A protein surface that sets aromatic rings beside charged side chains poses a double problem: a partner must cover the rings while making up for the water it strips from the polar groups. Such a site, built from helices, a strand and loops, was presented to a nanobody by 2-amino-4-hydroxy-6-hydroxymethyldihydropteridine diphosphokinase from Lysobacter. All structures and outcomes here were computed, and none was tested experimentally.

Target sequence: MSATALICLGASDGPRAENLLEAGAQLLAEPGTSLAAVSGLYGDRHYLHTGDATLNLVLALDWRDPPQPQALERRFKRIEAGFGRQRDPRRRMPVPLDIDLLGALDADGPRWQPRYDPGRGYLFHGLSQLPLAPLQAALDALQRQRGFRGEDNAHGFYAYAGVGFVRRYLIERAAQLRDAGQREAG

Starting nanobody, numbered sequentially along the chain: QVQLQESGGGLVQAGGSLRLSCAASGQTFSLDVVGWFRQAPGKEREFVALIFWRRGSTYYADSVQGRFTISRDNAETTVYLQMNSLKPEDTAVYYCAASSISIDTRAEAYNYWGQGTQVTVSS

Predicted starting complex, target first:
């Protein structure tokens, strides 16, 4: 059985859009990985003019050979470190890139990681862009259960890059990354 | 608050080469992407190539892939378009464009524009 991972990327510092696109391509470039769906790049309108402006990207990845959760977490941390992510629990640090596993998806619907609430505005907005029927059915049910009519965000979200461009770019960039890494000597 | 000025256009025979330059000035630190567009007479403005301002990753229209190369001088704020194996259908006014507000291959995603430079490829 194939497993589909729902992943959210965020960037709040540095070249945010470039970091999101490059990190998404690195994830897609891993052996045996294919892109099931992707959102555009988007941001919260509330922060458009304030200064704490996170951009997000949600993607759904399939693996021929799904990695164990710890292996996936190590991969995420390695990628984050490559964009200069530093951590200090005693103070707020810049977040040039953050990669989060939101959950897994199969024909029966999503299974969310406990710490992530798909009803949070920025997660709901990105997840809603993925044309995956069992996911969209679950999001519709979540809306009815909680009684909200869309995003649980009073200001809404804006599109920084469209789904069409993001999808084409990630596929092409991932192929470039695979070619650079697949020299025969290995 | 970014100004773009193209140069390097001209007349060249099919199979030849030209290099276009786009000098950026002003608040260039705010840019996400710089790209090239072109417009032939009677046609819509068409995406050619883009380069991400900081990382230098590139993306090309299918019609120019393998023939054109977009690049940036890291020490200066100049973006180049090296055009090789030119064909008569490459004849157009070439525009440098930049965006600090979005990323796309559509012209409306770019909020700064140069005035254009003519490239004419004779057969």
């Amino acid at each position: 059985m194939s497993a589909t991972a729902l992943i959210c990327l965020g960037a709040s510092d540095g070249p945010r859009a470039e970091n999101l696109l490059e990190a998404g391509a690195q994830l897609l470039a891993e052996p045996g990985t294919s892109l099931a769906a992707v959102s555009g790049l988007y941001g919260d309108r509330h922060y458009l003019h304030t200064g704490d402006a996170t951009l997000n990207l949600v993607l759904a990845l399939d693996w021929r050979d799904p990695p164990q959760p710890q292996a996936l977490e190590r991969r995420f941390k390695r990628i984050e470190a490559g964009f200069g992510r530093q951590r200090d629990p005693r103070r707020r640090m810049p977040v040039p890139l953050d990669i989060d596993l939101l959950g897994a998806l199969d024909a029966d619907g999503p299974r969310w990681q406990p710490r992530y609430d798909p009803g949070r505005g920025y997660l709901f907005h990105g997840l809603s862009q993925l044309p995956l029927a069992p996911l969209q059915a679950a999001l519709d049910a979540l809306q009815r259960q909680r009684g909200f009519r869309g995003e649980d965000n009073a200001h809404g979200f804006y599109a920084y890059a469209g789904v069409g461009f993001v999808r084409r770019y990630l596929i092409e960039r991932a192929a470039q990354l695979r070619d650079a890494g697949q020299r025969e000597a290995g | 608050q970014v100004q773009l000025q193209e140069s390097g256009g001209g007349l060249v025979q099919a199979g030849g080469s030209l290099r276009l330059s786009c000098a950026a000035s002003g608040q260039t630190f705010s840019l996400d992407v710089v790209g090239w567009f072109r417009q032939a007479p009677g046609k819509e403005r068409e995406f050619v190539a883009l380069i991400f301002w900081r990382r230098g990753s590139t993306y090309y229209a299918d019609s120019v892939q393998g023939r054109f190369t977009i690049s940036r001088d890291n020490a200066e704020t100049t973006v180049y378009l090296q055009m090789n194996s030119l064909k008569p259908e490459d004849t157009a006014v070439y525009y440098c464009a930049a965006s600090s507000i979005s990323i796309d291959t559509r012209a409306e995603a770019y909020n700064y524009w140069g005035q254009g430079t003519q490239v004419t490829v004779s057969s």

At the outset, CDR2 lay against the target's Pro15, Glu18 and Leu21 and reached its helical Phe165, Tyr169 and Glu172. Asp32 of CDR1 and Ile103 of CDR3 hydrogen-bonded to the target's strand residue Tyr160. Each variant carried substitutions in the running best, initially this nanobody.

The predicted effect of Phe52→Thr with Asp104→Tyr on affinity was strongly detrimental. In CDR2, Phe52 had rested on the target's Glu18, Leu21 and Tyr169, whereas Asp104 in CDR3 only grazed Gly162 and Phe165. The variant could not be placed reliably. Losing the ring was a plausible cause, but either substitution could have been responsible.

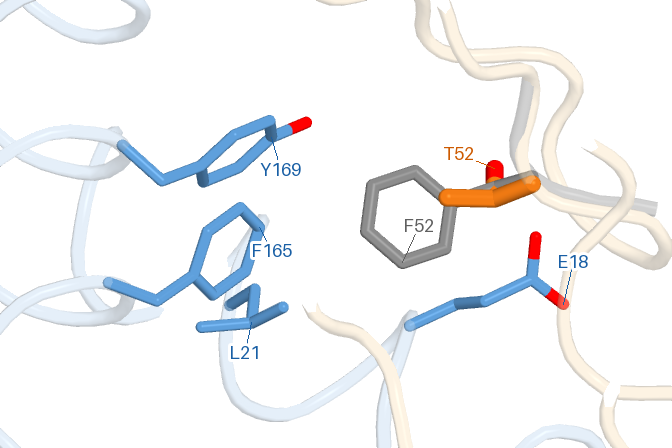
Phe52→Thr, overlaid on the earlier pose, near Glu18, Leu21, Phe165 and Tyr169, with the old side chain gray, the new one orange and target residues blue. Each close-up shows one of several predicted models, with close polar atoms joined by dashes; the text goes by what most predictions agree on, which may be fewer bonds.

Asp32→Asn with Ser102→Gly sent predicted affinity sharply down. Asn32 kept the hydrogen bond to the target's Tyr160 but no longer packed against it, while CDR3 position 102 remained at the fringe of that residue. The nanobody's Trp53 also lost its backbone hydrogen bond to the target's Glu18. Glycine may have loosened the loop.

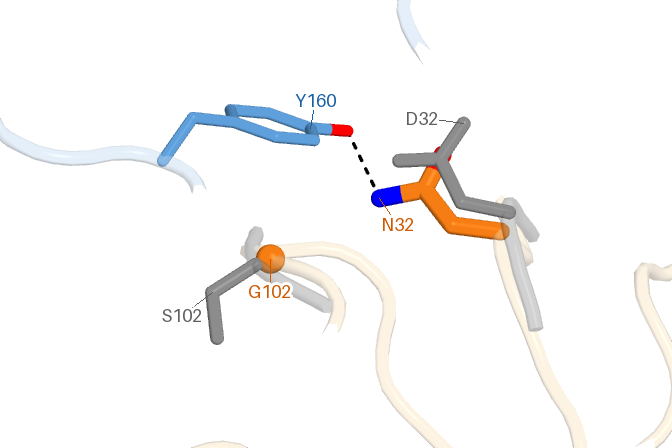
Asp32→Asn and Ser102→Gly beside the target's Tyr160.

With Ser102→Tyr and Thr105→Gln, the modelled interface was much worse than that of the running best. Tyr102 spread over the target's Ala159, Tyr160 and Ala161 and hydrogen-bonded to the Gly162 backbone. Gln105, however, gave up the threonine's packing on the target's Phe165, and the Trp53 bond disappeared. New contacts at one position did not ensure a net gain.

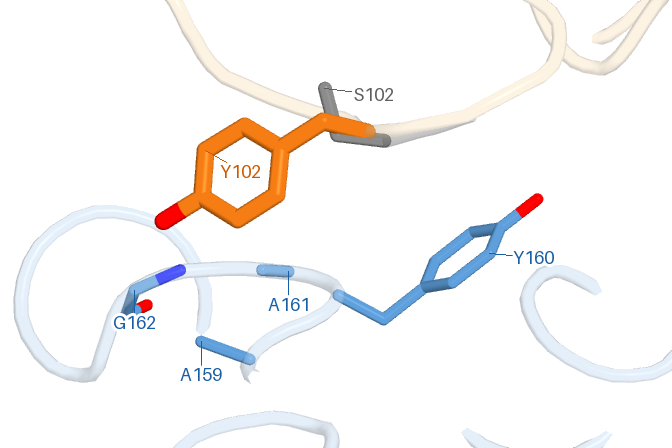
Ser102→Tyr with the target's Ala159, Tyr160, Ala161 and Gly162.

Between the running best and the variant bearing Asp32→Tyr and Arg54→Leu, the predicted better binder was the running best, by far. Asp32 had bonded to the target's Tyr160, and Arg54 had lain against Pro15 while making a backbone hydrogen bond to Glu18. With both polar side chains replaced, no dependable pose emerged.

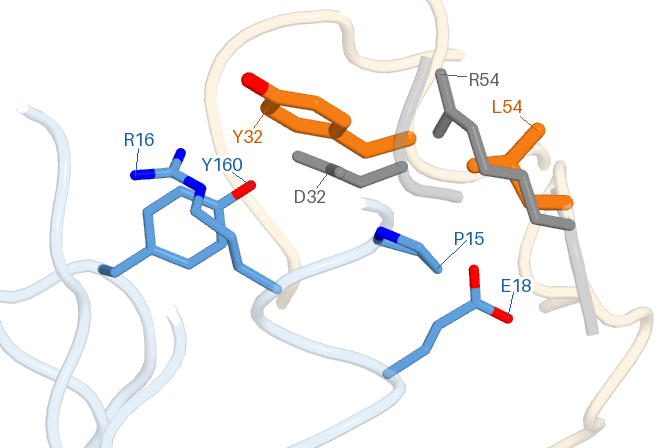
Asp32→Tyr and Arg54→Leu near the target's Pro15, Arg16, Glu18 and Tyr160.

The expected effect of Asp104→Ala was strongly detrimental. The aspartate had only brushed the target's Gly162 and Phe165; alanine made no lasting contact, and the Trp53 bond was again lost. Such slight direct contact did not explain the penalty, suggesting that the aspartate helped to shape CDR3.

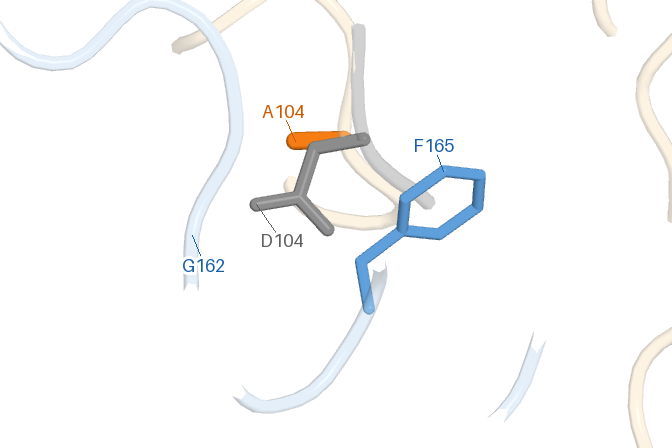
Asp104→Ala near the target's Gly162 and Phe165.

Ser57→Gly with Ser102→Gly lowered predicted affinity. Ser57 in CDR2 had skimmed the target's Glu22, Tyr169 and Arg173, and glycine reached only Tyr169. Position 102 stayed marginal, while Asp32 lost its packing and Trp53 its bond. Added flexibility may have unsettled these neighboring contacts.

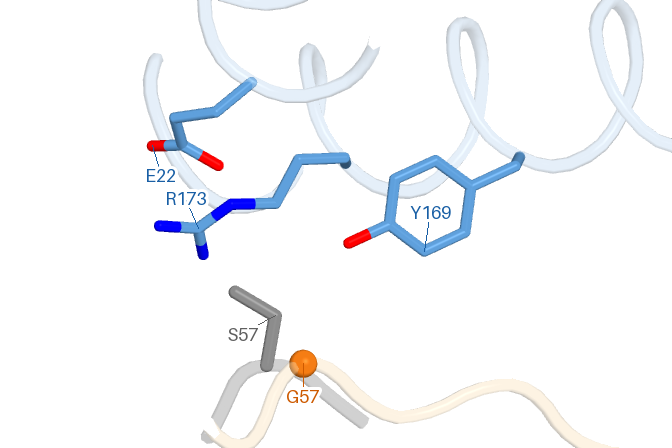
Ser57→Gly near the target's Glu22, Tyr169 and Arg173.

With Arg55→Gly, the modelled interface was better, and the variant became the running best. The arginine had packed on the target's Glu18 and Phe83 and hydrogen-bonded to Asn19; glycine kept only the backbone bond to Glu18. Around that glutamate CDR2 changed partners: Trp53 and Arg54 released their backbone bonds, Gly56 and Ser57 formed new ones, and the Ser57 hydroxyl joined in. Glycine's conformational freedom probably let the loop cradle the carboxylate.

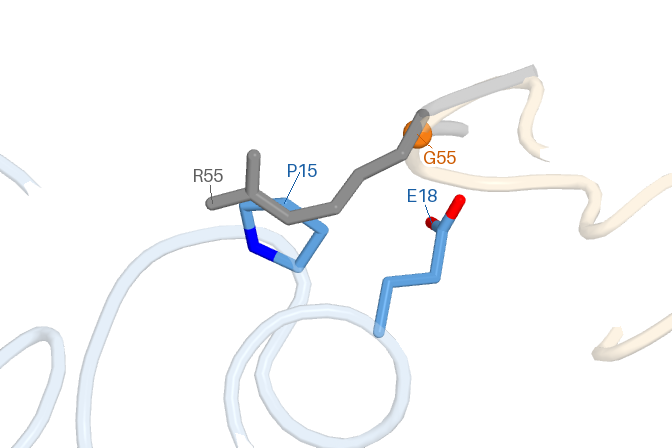
Arg55→Gly, with the old binder overlaid on the new pose, beside the target's Pro15 and Glu18.

Of the running best and the Asp104→Tyr variant, the former was predicted to bind far better. Tyrosine replaced a glancing contact with packing on the target's Ala161 and Gly162. The target's Arg168 gained a hydrogen bond to the nanobody's Tyr59 and a salt bridge to its Asp62, but lost a bond to Thr105. These gains apparently could not compensate for removing the aspartate.

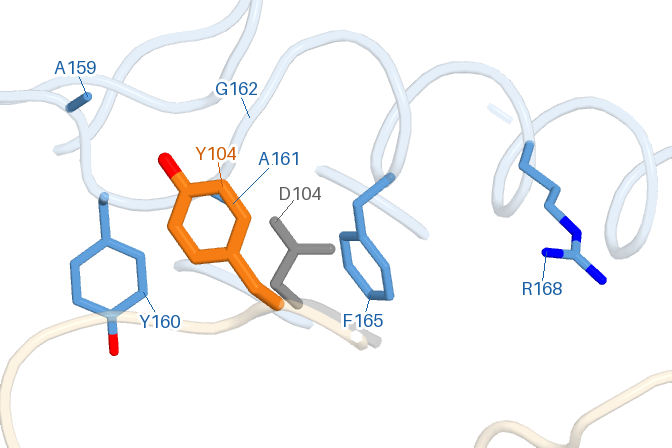
Asp104→Tyr with the target's Ala159 to Gly162, Phe165 and Arg168.

The predicted effect of Asp32→Asn with Ser102→Met was beneficial, and both were carried forward. Asn32 preserved the hydrogen bond and packing with the target's Tyr160. Where serine had scarcely reached the strand, methionine lay against Tyr160 and Ala161. A flexible nonpolar chain suited that surface, although its contribution could not be separated from the asparagine's.

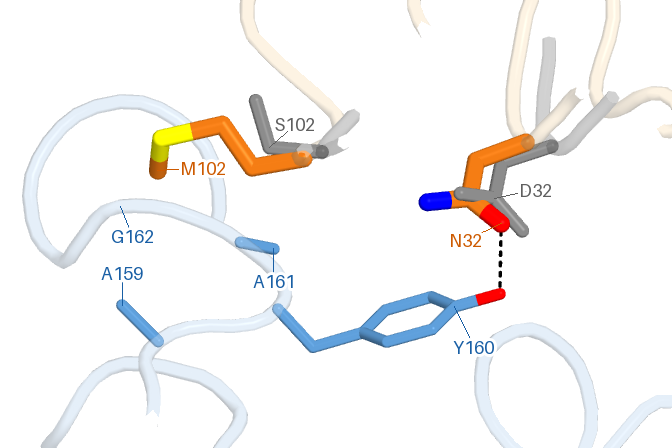
Ser102→Met and Asp32→Asn beside the target's Ala159 to Gly162.

Ser57→Gly with Ile103→Val left predicted affinity about level, and neither was retained. Gly57 kept only the backbone bond to the target's Glu18, while valine reproduced the isoleucine's backbone pairing with Tyr160 and its packing on Tyr160 and Phe165. The nanobody's Tyr59 gained a bond to the target's Glu172, perhaps offsetting the loss of the Asn32 bond and of Phe52's contact with Tyr169.

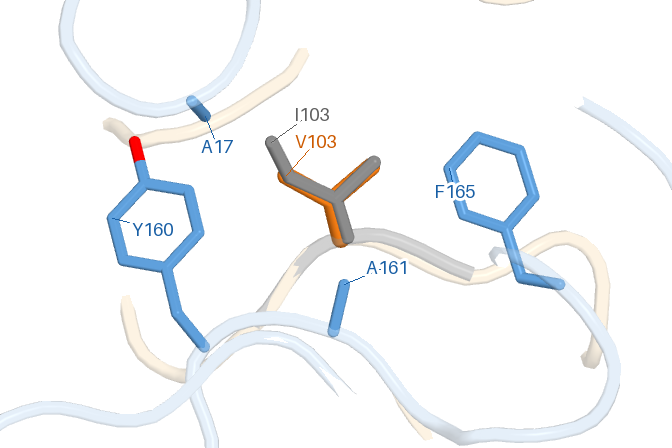
Ile103→Val among the target's Ala17, Tyr160, Ala161 and Phe165.

With Leu50→Val, the modelled interface was worse than that of the running best. This CDR2 leucine had leaned on the target's Phe165, and valine, one carbon shorter, made no stable contact. Nonpolar character evidently needed sufficient reach.

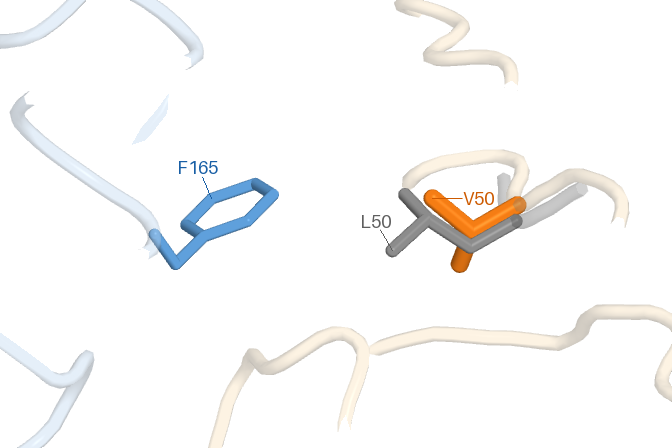
Leu50→Val beside the target's Phe165.

Between the running best and the variant bearing Arg54→Lys and Ile103→Val, the predicted better binder was the variant, which took its place. Arg54 had by then only skirted the target's Glu18 and Tyr160, whereas lysine packed on Pro15, presumably through its methylene chain. Valine again preserved the isoleucine's contacts. The new contact pointed toward lysine, but neither substitution was tested alone.

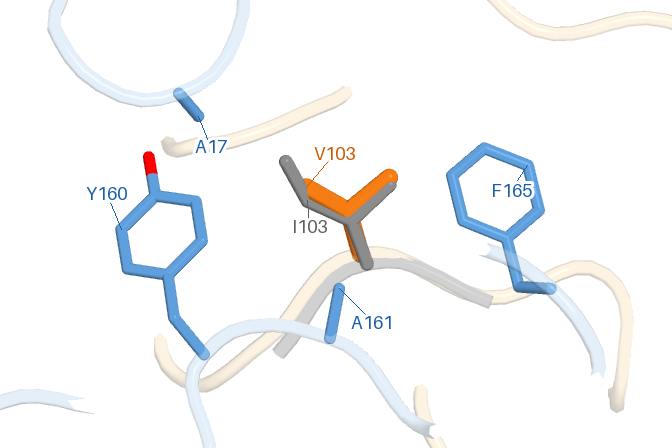
Ile103→Val with the target's Ala17, Tyr160, Ala161 and Phe165.

The expected effect of Asn32→Asp with Gly56→Ser was strongly detrimental. Both positions kept their contacts, with the target's Tyr160 and Glu18 respectively. Phe52 and Met102 even gained packing on the target's Ala17 and Ala159, but Lys54 left Pro15 and Gly55 lost its bond to Glu18, suggesting a distorted CDR2.

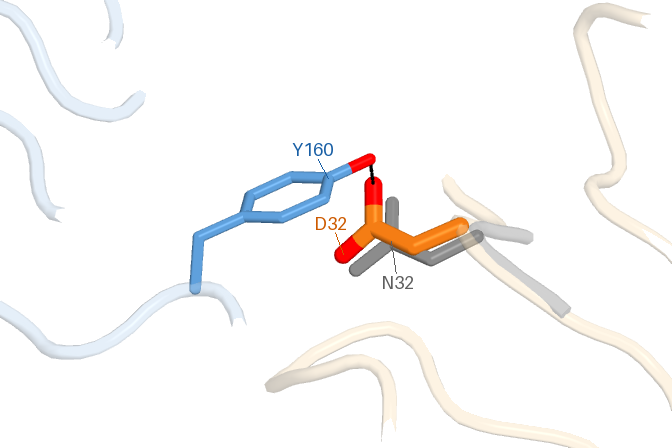
Asn32→Asp beside the target's Tyr160.

Gly56→Ser alone sent predicted affinity sharply down. The backbone bond to the target's Glu18 survived, but Lys54 again parted from Pro15. Serine was thus sufficient for a large penalty, perhaps because this turn required a backbone geometry that glycine adopts most easily.

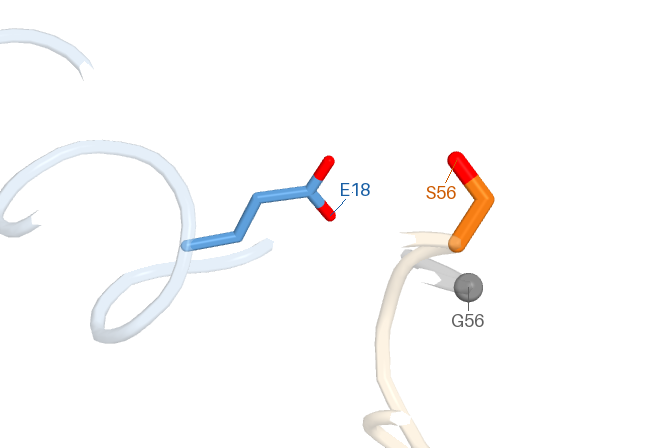
Gly56→Ser beside the target's Glu18.

With Asp104→Asn, the modelled interface was worse than that of the running best. The aspartate had lightly touched the target's Phe165 and Arg168, and asparagine only Phe165. Since the two side chains are similar in shape, the charge probably mattered, whether by attracting Arg168 or by organizing CDR3.

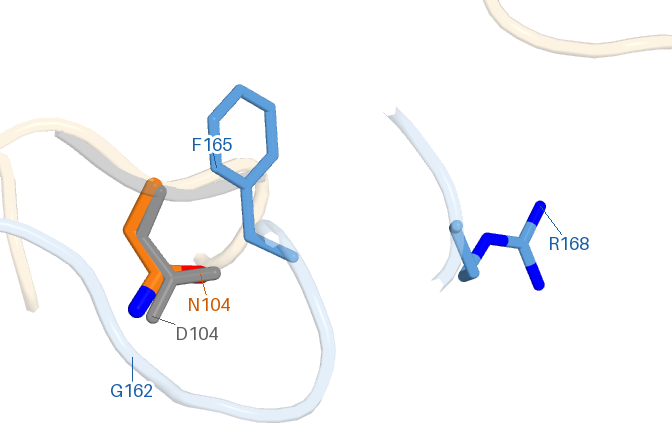
Asp104→Asn near the target's Gly162, Phe165 and Arg168.

The best design overall combined Asp32→Asn, Arg54→Lys, Arg55→Gly, Ser102→Met and Ile103→Val. It had a confidently modelled interface and was predicted to bind far better than the starting nanobody.

Final sequence: QVQLQESGGGLVQAGGSLRLSCAASGQTFSLNVVGWFRQAPGKEREFVALIFWKGGSTYYADSVQGRFTISRDNAETTVYLQMNSLKPEDTAVYYCAASSIMVDTRAEAYNYWGQGTQVTVSS

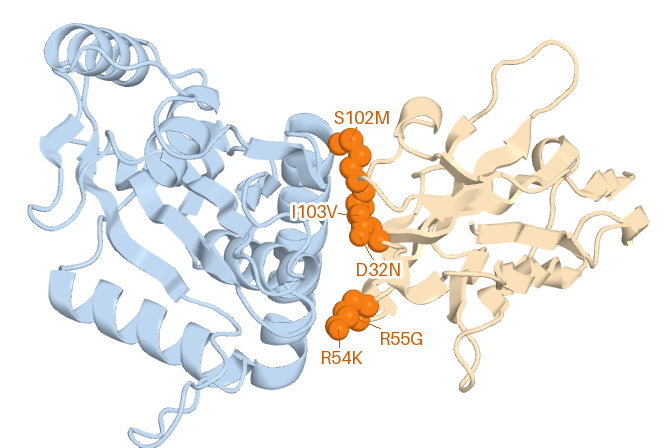
The final complex, with the target pale blue, the binder pale orange and side chains differing from the start as orange spheres.

The predictions favored a binder that wrapped the target's Glu18 in backbone hydrogen bonds from Gly55, Gly56 and Ser57, with Lys54 resting on Pro15. The target's Phe165 was covered by Leu50, Phe52, Tyr59, Val103 and Thr105, the last also bonding to Arg168. Its Tyr160 was best served by a small hydrogen-bonding side chain at binder position 32, methionine at 102 and a branched aliphatic residue at 103 that paired backbone to backbone. The predictions argued against serine at 56, shortening Leu50 and replacing Asp104, however peripheral it looked. Glycine or tyrosine at 102 and threonine at 52 were also disfavored, though only in combination with other substitutions.